# Side-chain substitutions in a minibinder against a DUF7086 domain-containing protein

The target was a DUF7086 domain-containing protein from Mesangiospermae.

Target sequence: MEAGGVEKPESHADVEDPICKLTLALGESSSLPCPFSIAPASPAPVQSFGRTRPAPAPKGRGKTSIIPPPFPWATPRRATVHTLSHLRAIGIAEIHGETQCKHCKVSRVIRYDLEAKFEEVAGFIMARKHLMHDRAPPSWMHPTFPHCEACGLPNCMQPIVAAKKRDINWLFMLLGQTLGCCNLRRLKYFCKHTENHRTGAKDRLLYLTYLTLCKQLHPSLPF

Starting binder sequence: NLEKLISDLLLYIKYYRFTKRRLREEIAKYGSANTPKAHMYKEDIEGLKEQIIKLKRQIAEELA

In silico complex, binder last:
Amino acid sequence: MEAGGVEKPESHADVEDPICKLTLALGESSSLPCPFSIAPASPAPVQSFGRTRPAPAPKGRGKTSIIPPPFPWATPRRATVHTLSHLRAIGIAEIHGETQCKHCKVSRVIRYDLEAKFEEVAGFIMARKHLMHDRAPPSWMHPTFPHCEACGLPNCMQPIVAAKKRDINWLFMLLGQTLGCCNLRRLKYFCKHTENHRTGAKDRLLYLTYLTLCKQLHPSLPF
Amino acid sequence: NLEKLISDLLLYIKYYRFTKRRLREEIAKYGSANTPKAHMYKEDIEGLKEQIIKLKRQIAEELA
């Protein structure tokens, strides 16, 4: 017997699927907390156990290193981007990055809508995390790229990954789902500065990089 | 805990609705439901639906 609850006629339009109704066996769908306002941010701090690398390491390692933020969406801490709420509050709705065609070498700046692209990545993770077993899926390991308008070839506008690891445009590559362009050393740098473990193959570290960046942006995500 | 289950359910519903919208936009743009992105969105929609159903059942069990 389905928990019937009070099913009101849906208000409109936009394909109101019955599964989206908050009608539960409770018989009450009171004003639920806003998911974005509930979360104490608890993402990266959980990995305090990830400090295996230097058993004798001083407690101040990396914590005294403030860098100039390489992008308006980056914080002064390495490998860290601002939350979505912070970016929205300061008027950042678009993330840009440099790309280069792997064939004709033309460079182009690509611009992503922050909210739309993030929701695509986060939705993918929410839909499939239980199938990933802590490893990046093939689509992350082998990214696809936009076509080149200059030479017309598909799958060729690769992100330019900065030579200095502290200058890497992590958010741009998250939104384009091109983090797999980072080699293992760059992914280890990310994991080091976000208190994740750095052991394992590229697919495990790429998985951590995706999830950690998403949690930096939206700490209340259920992963 | 019940509060977390409800919070998670709301997020899953939000992303389910968002992904269905993306699928419609992809189909409208290319006139086809057979693009690689459309297939990806269809798979995501089914995964999100499964999680929503699971969460609704868990919430109901907490209140029984």

Every structure and every effect on binding described here was computed rather than measured, and is best read as a plausible estimate.

## Phe18→Ile

Phe18→Ile, in the binder's first helix, was expected to enhance affinity. Phenylalanine had rested against target Ala116 and Glu119, whereas isoleucine touched only Glu119. Nearby, binder Arg22 gained a salt bridge to Glu119 and a hydrogen bond to the Ala116 backbone. Removing the ring may have made room for these polar interactions. This variant became the running best.

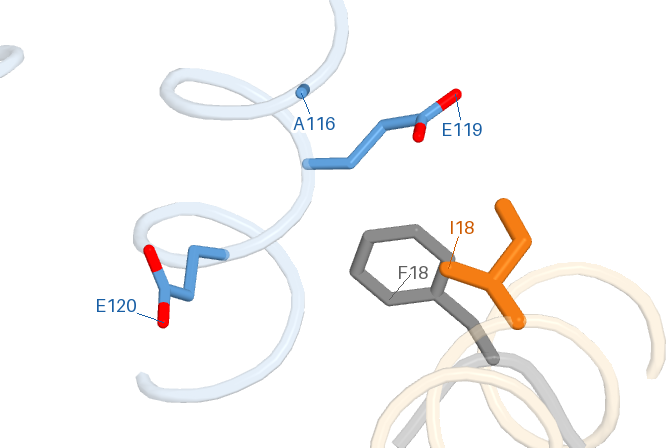
Phe18→Ile, with the old side chain in gray, the new one in orange, and target Ala116, Glu119 and Glu120 in blue. Each close-up shows one of several predicted models, with close polar atoms joined by dashes; the description keeps to bonds found in a majority of the models.

## Arg24→Tyr

Predicted affinity was essentially unchanged by Arg24→Tyr in the first helix. Arginine had only grazed target His12 and Ala13, and tyrosine found no stable partner, so little appeared to be lost or gained. Arg24 was retained.

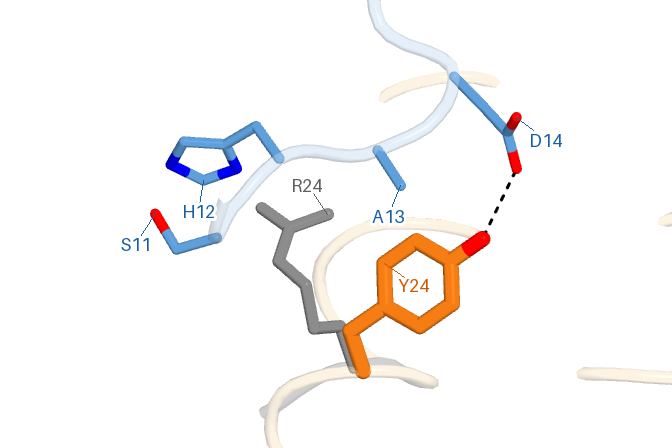
Arg24→Tyr, with target Ser11, His12, Ala13 and Asp14.

## Tyr12→Phe

The first-helix substitution Tyr12→Phe was expected to leave affinity about the same. Both rings lay against target Met126 and Pro222, suggesting that the ring supplied the useful contact and the hydroxyl added little. The running best kept tyrosine.

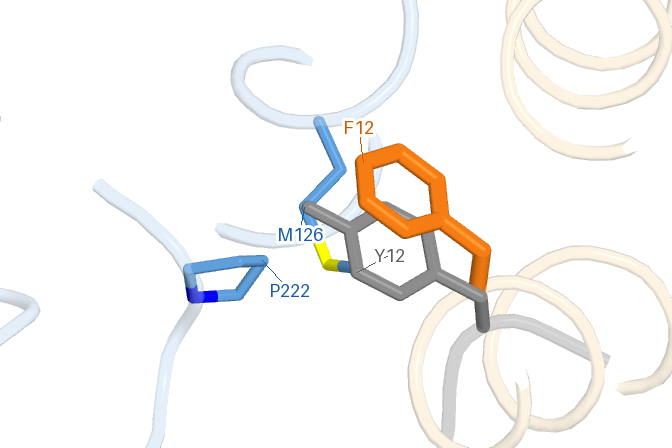
Tyr12→Phe, with target Met126 and Pro222.

## Tyr12→Trp

At the same position, Tyr12→Trp was expected to reduce affinity sharply. Tryptophan still met target Met126 and Pro222, so the contacts alone did not explain the loss. Since phenylalanine was tolerated, one inference is that the site suited a single ring but not the bulkier indole. The variant was discarded.

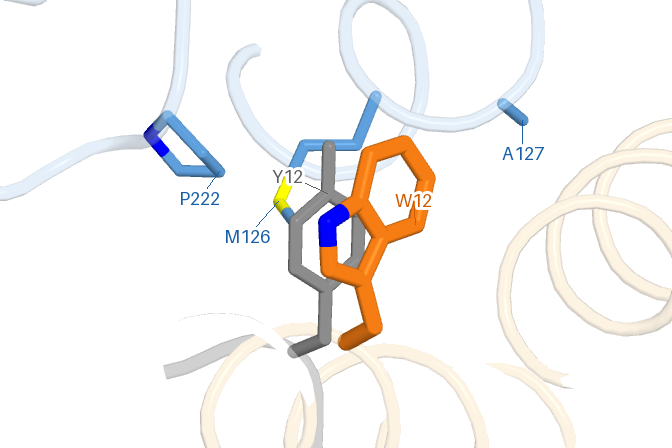
Tyr12→Trp, with target Met126, Ala127 and Pro222.

## Leu9→Val

Shortening a first-helix side chain with Leu9→Val made no appreciable difference to predicted affinity. Valine preserved leucine's contact with target Leu22, which apparently accepted either aliphatic partner. The substitution was not carried forward.

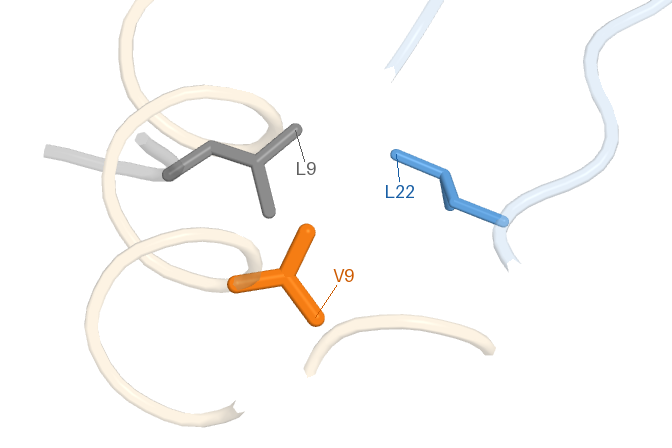
Leu9→Val beside target Leu22.

## Tyr15→Phe

Enhanced affinity was expected from Tyr15→Phe, also in the first helix. Either ring lay along a target helix at Glu119, Ala122, Gly123 and Met126, and binder Met40 gained a contact with target Glu120. Alanine and glycine leave room for a ring to approach a helix closely. Tyrosine's hydroxyl had no evident hydrogen-bond partner there, so removing it may have lowered the cost of shedding water. This variant became the running best.

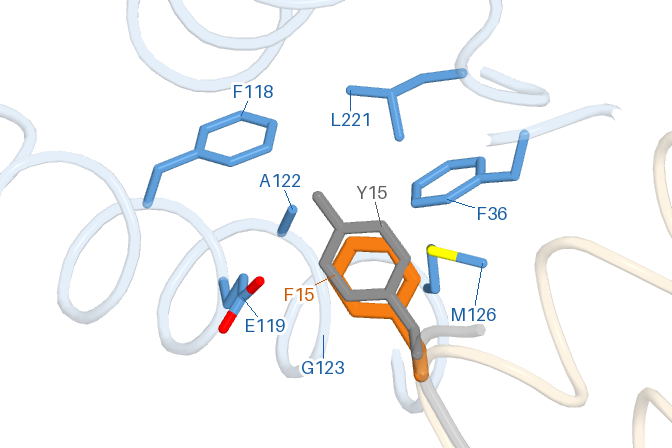
Tyr15→Phe among target residues including Glu119, Ala122, Gly123 and Met126.

## Glu50→Tyr

In the binder's second helix, Glu50→Tyr was expected to have little effect on affinity. Tyrosine settled against target His130, which glutamate had scarcely reached, but binder Lys56 lost its contact with target Leu24. The changes may have offset each other, or both may have been minor. Glu50 stayed.

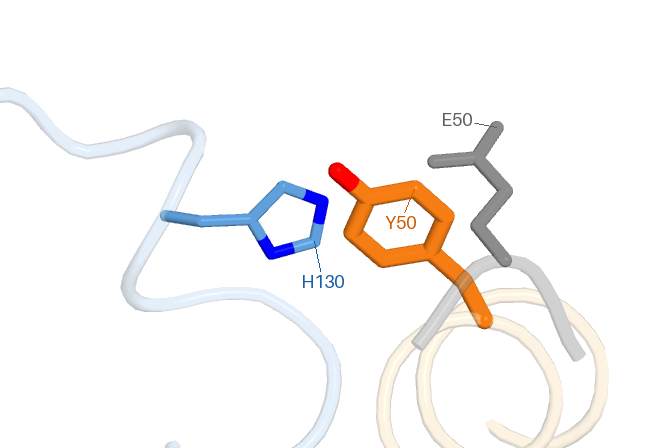
Glu50→Tyr beside target His130.

## Leu11→Asp

Introducing a charge into the first helix with Leu11→Asp was expected to reduce affinity. Leucine had leaned on target Leu221, while aspartate touched Pro222 instead. Packing was also lost between binder Glu43 and target Arg128, and between binder Lys56 and target Leu24. A carboxylate is costly to withdraw from water and probably suited this nonpolar patch poorly. The variant was set aside.

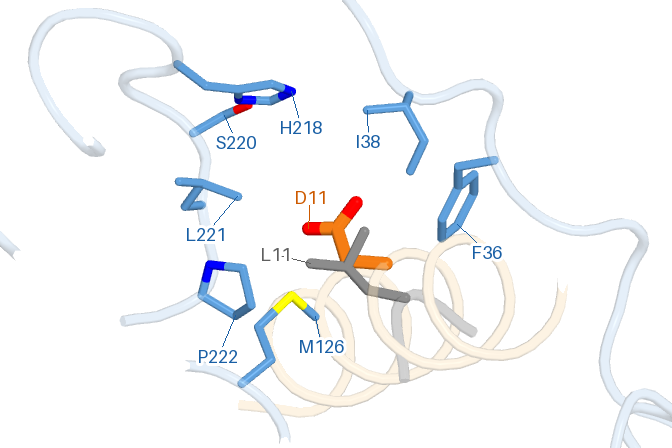
Leu11→Asp among target residues including His218, Ser220, Leu221 and Pro222.

## Arg22→Lys

The first-helix substitution Arg22→Lys was expected to enhance affinity. In the running best, arginine had touched target Ala116 and formed a salt bridge with Glu119. Lysine kept the bridge, lay against Glu119 and donated a hydrogen bond to the Ala116 backbone. Binder Arg21 also gained a salt bridge to target Glu119, and binder Tyr41 a hydrogen bond to target Glu120, although binder Lys56 lost touch with target Leu24.

Lysine's more compact charged group may have let its neighbors settle around these acidic residues. The variant became the running best, carrying Ile18 and Phe15 with it.

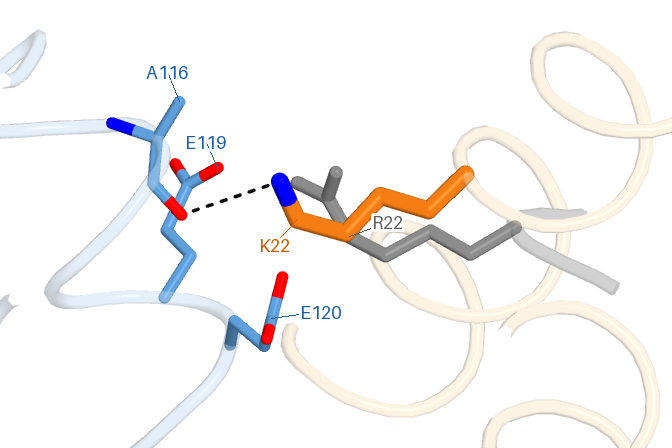
Arg22→Lys, with target Ala116, Glu119 and Glu120.

## Ile59→Leu

Predicted affinity held steady with Ile59→Leu, late in the second helix. Isoleucine had rested on target Leu24, whereas leucine only brushed Leu22. The original contact therefore seemed to contribute little. Ile59 was retained.

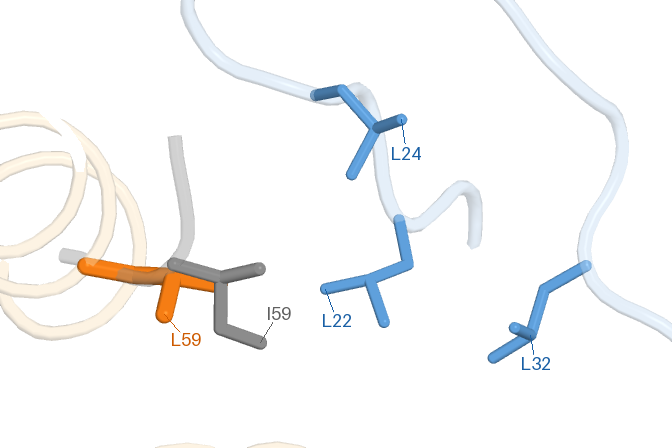
Ile59→Leu, with target Leu22, Leu24 and Leu32.

## Lys22→His

Lys22→His was expected neither to enhance nor to reduce affinity appreciably. Lysine's salt bridge to target Glu119 gave way to a hydrogen bond, and its hydrogen bond to the Ala116 backbone to simple contact. Binder Asp8 and Leu11 lost touch with target Pro222 and His218, respectively. A polar link to Glu119 may have been enough, even without a salt bridge. The running best kept lysine.

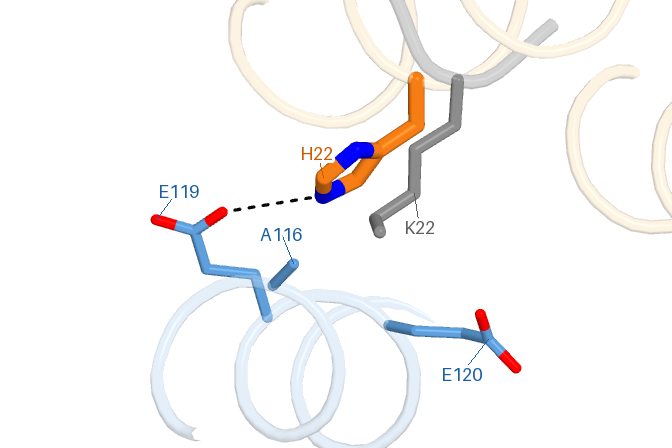
Lys22→His, with target Ala116, Glu119 and Glu120.

## Leu11→Ile

No clear change in affinity was expected from Leu11→Ile. Leucine, which now contacted target His218 and Leu221, gave way to an isomer that met Met126, Ser220 and Pro222. Hydrophobic character seemed to matter more here than the exact partners. Leucine remained.

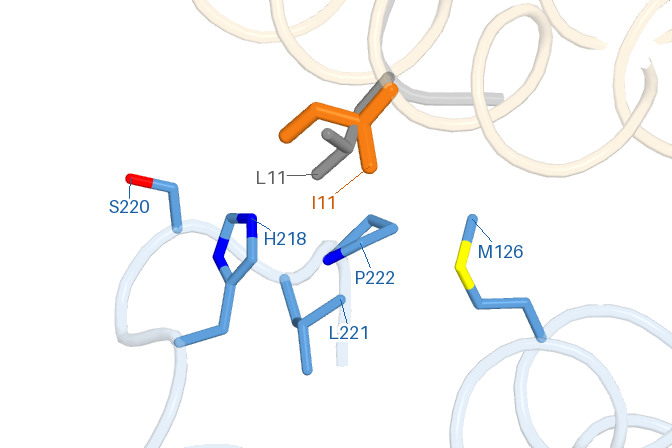
Leu11→Ile, with target Met126, His218, Ser220, Leu221 and Pro222.

## Leu11→Phe

The Leu11→Phe variant roughly matched the running best in predicted affinity. The ring kept the contact with target His218 and exchanged Leu221 for Ser220 and Pro222. Together with the isoleucine and aspartate variants, this suggested a site tolerant of different nonpolar shapes but not of a short, charged side chain. The substitution was not adopted.

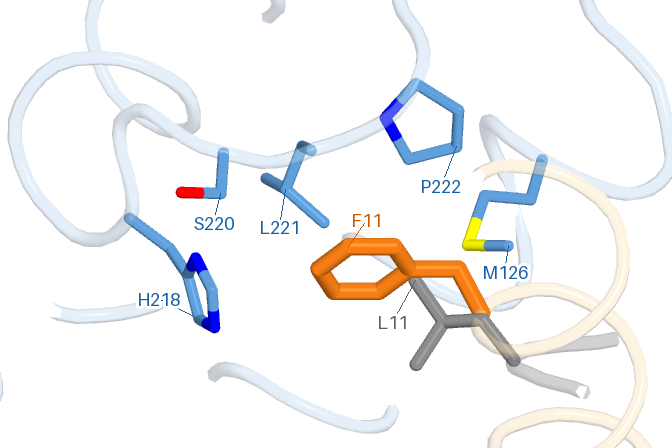
Leu11→Phe, with target Met126, His218, Ser220, Leu221 and Pro222.

## Arg17→Asn

Removing a first-helix charge with Arg17→Asn was expected to leave affinity much as it was. Arginine had lain against target Cys20, while the shorter asparagine only skimmed Asp14 and Cys20. Binder Gln51 also lost its hydrogen bond to target His130. Neither interaction appeared essential, and Arg17 stayed.

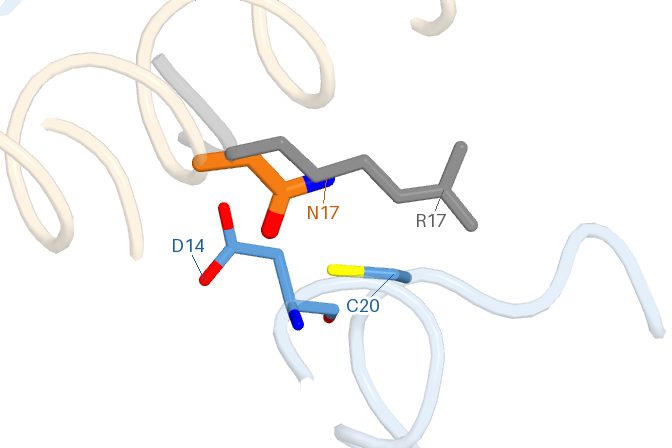
Arg17→Asn, with target Asp14 and Cys20.

## Gln51→Met

Gln51→Met, in the second helix, was neutral for predicted affinity. Glutamine's amide had formed a hydrogen bond with target His130, whereas methionine made only glancing contact with Met126 and His130. Hydrogen bonds that compete with water often yield little net benefit, which may have been the case here. Gln51 was kept.

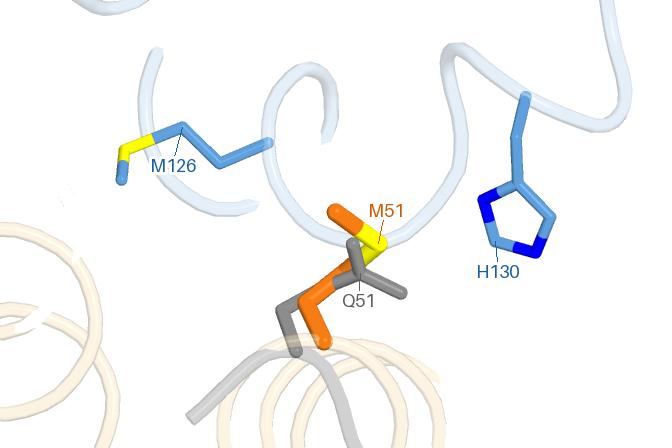
Gln51→Met, with target Met126 and His130.

## Leu63→His

Near the binder's C terminus, Leu63→His was expected to make little difference to affinity. Leucine had marginal contact with target Leu24 and Leu32, and histidine only grazed Ala25. The hydrogen bond between binder Gln51 and target His130 disappeared, again without evident cost. The position seemed peripheral, and the running best was unchanged.

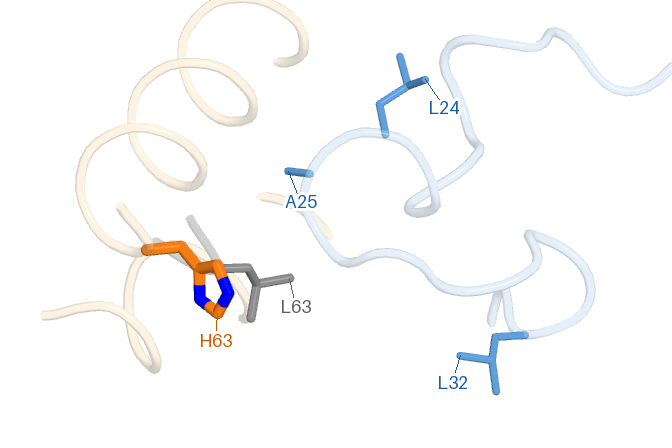
Leu63→His, with target Leu24, Ala25 and Leu32.

## The final design

The best design overall combined Tyr15→Phe, Phe18→Ile and Arg22→Lys. Together, these substitutions were expected to enhance affinity greatly over the starting binder, and the interface was modelled with confidence.

Final binder sequence: NLEKLISDLLLYIKFYRITKRKLREEIAKYGSANTPKAHMYKEDIEGLKEQIIKLKRQIAEELA

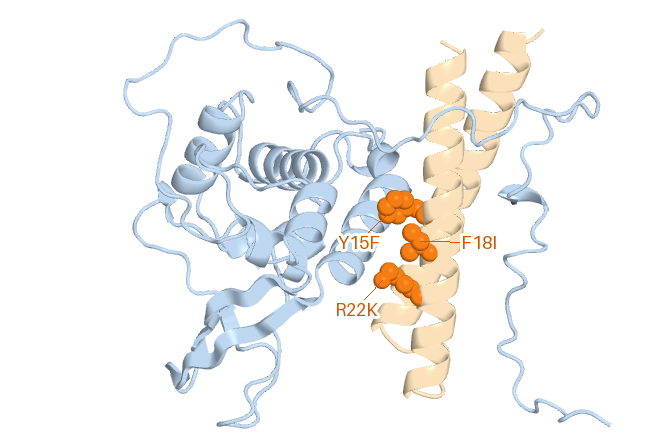
The final complex, with the target in pale blue, the binder in pale orange and the side chains that differ from the start as orange spheres.

## What this target wants from a binder

The predictions favored single aromatic rings on the binder's first helix, near target Met126: phenylalanine at position 15, over target Ala122 and Gly123, and tyrosine or phenylalanine at 12, against target Pro222. Binder position 11 called for a hydrophobic side chain, with leucine, isoleucine and phenylalanine faring alike. Near target Ala116 and Glu119, isoleucine was preferred to phenylalanine at binder position 18, and lysine to arginine at 22, where histidine did about as well as lysine.

Other modelled contacts were not tested by substitution. Binder Leu10, Ile13, Tyr16, Ile52 and Ile53 covered the nonpolar patch formed by target Ile19, Cys20 and Leu22, while binder Met40 and Leu48 covered target Phe124, Met126 and Ala127. Complementary charges joined binder Lys20 to target Asp17, and binder Glu43 and Asp44 to target Arg128.

The substitutions tried at binder positions 9, 17, 24, 50, 51, 59 and 63 were tolerated but brought no predicted gain. The predictions argued against aspartate at position 11 and, most strongly, against tryptophan at position 12.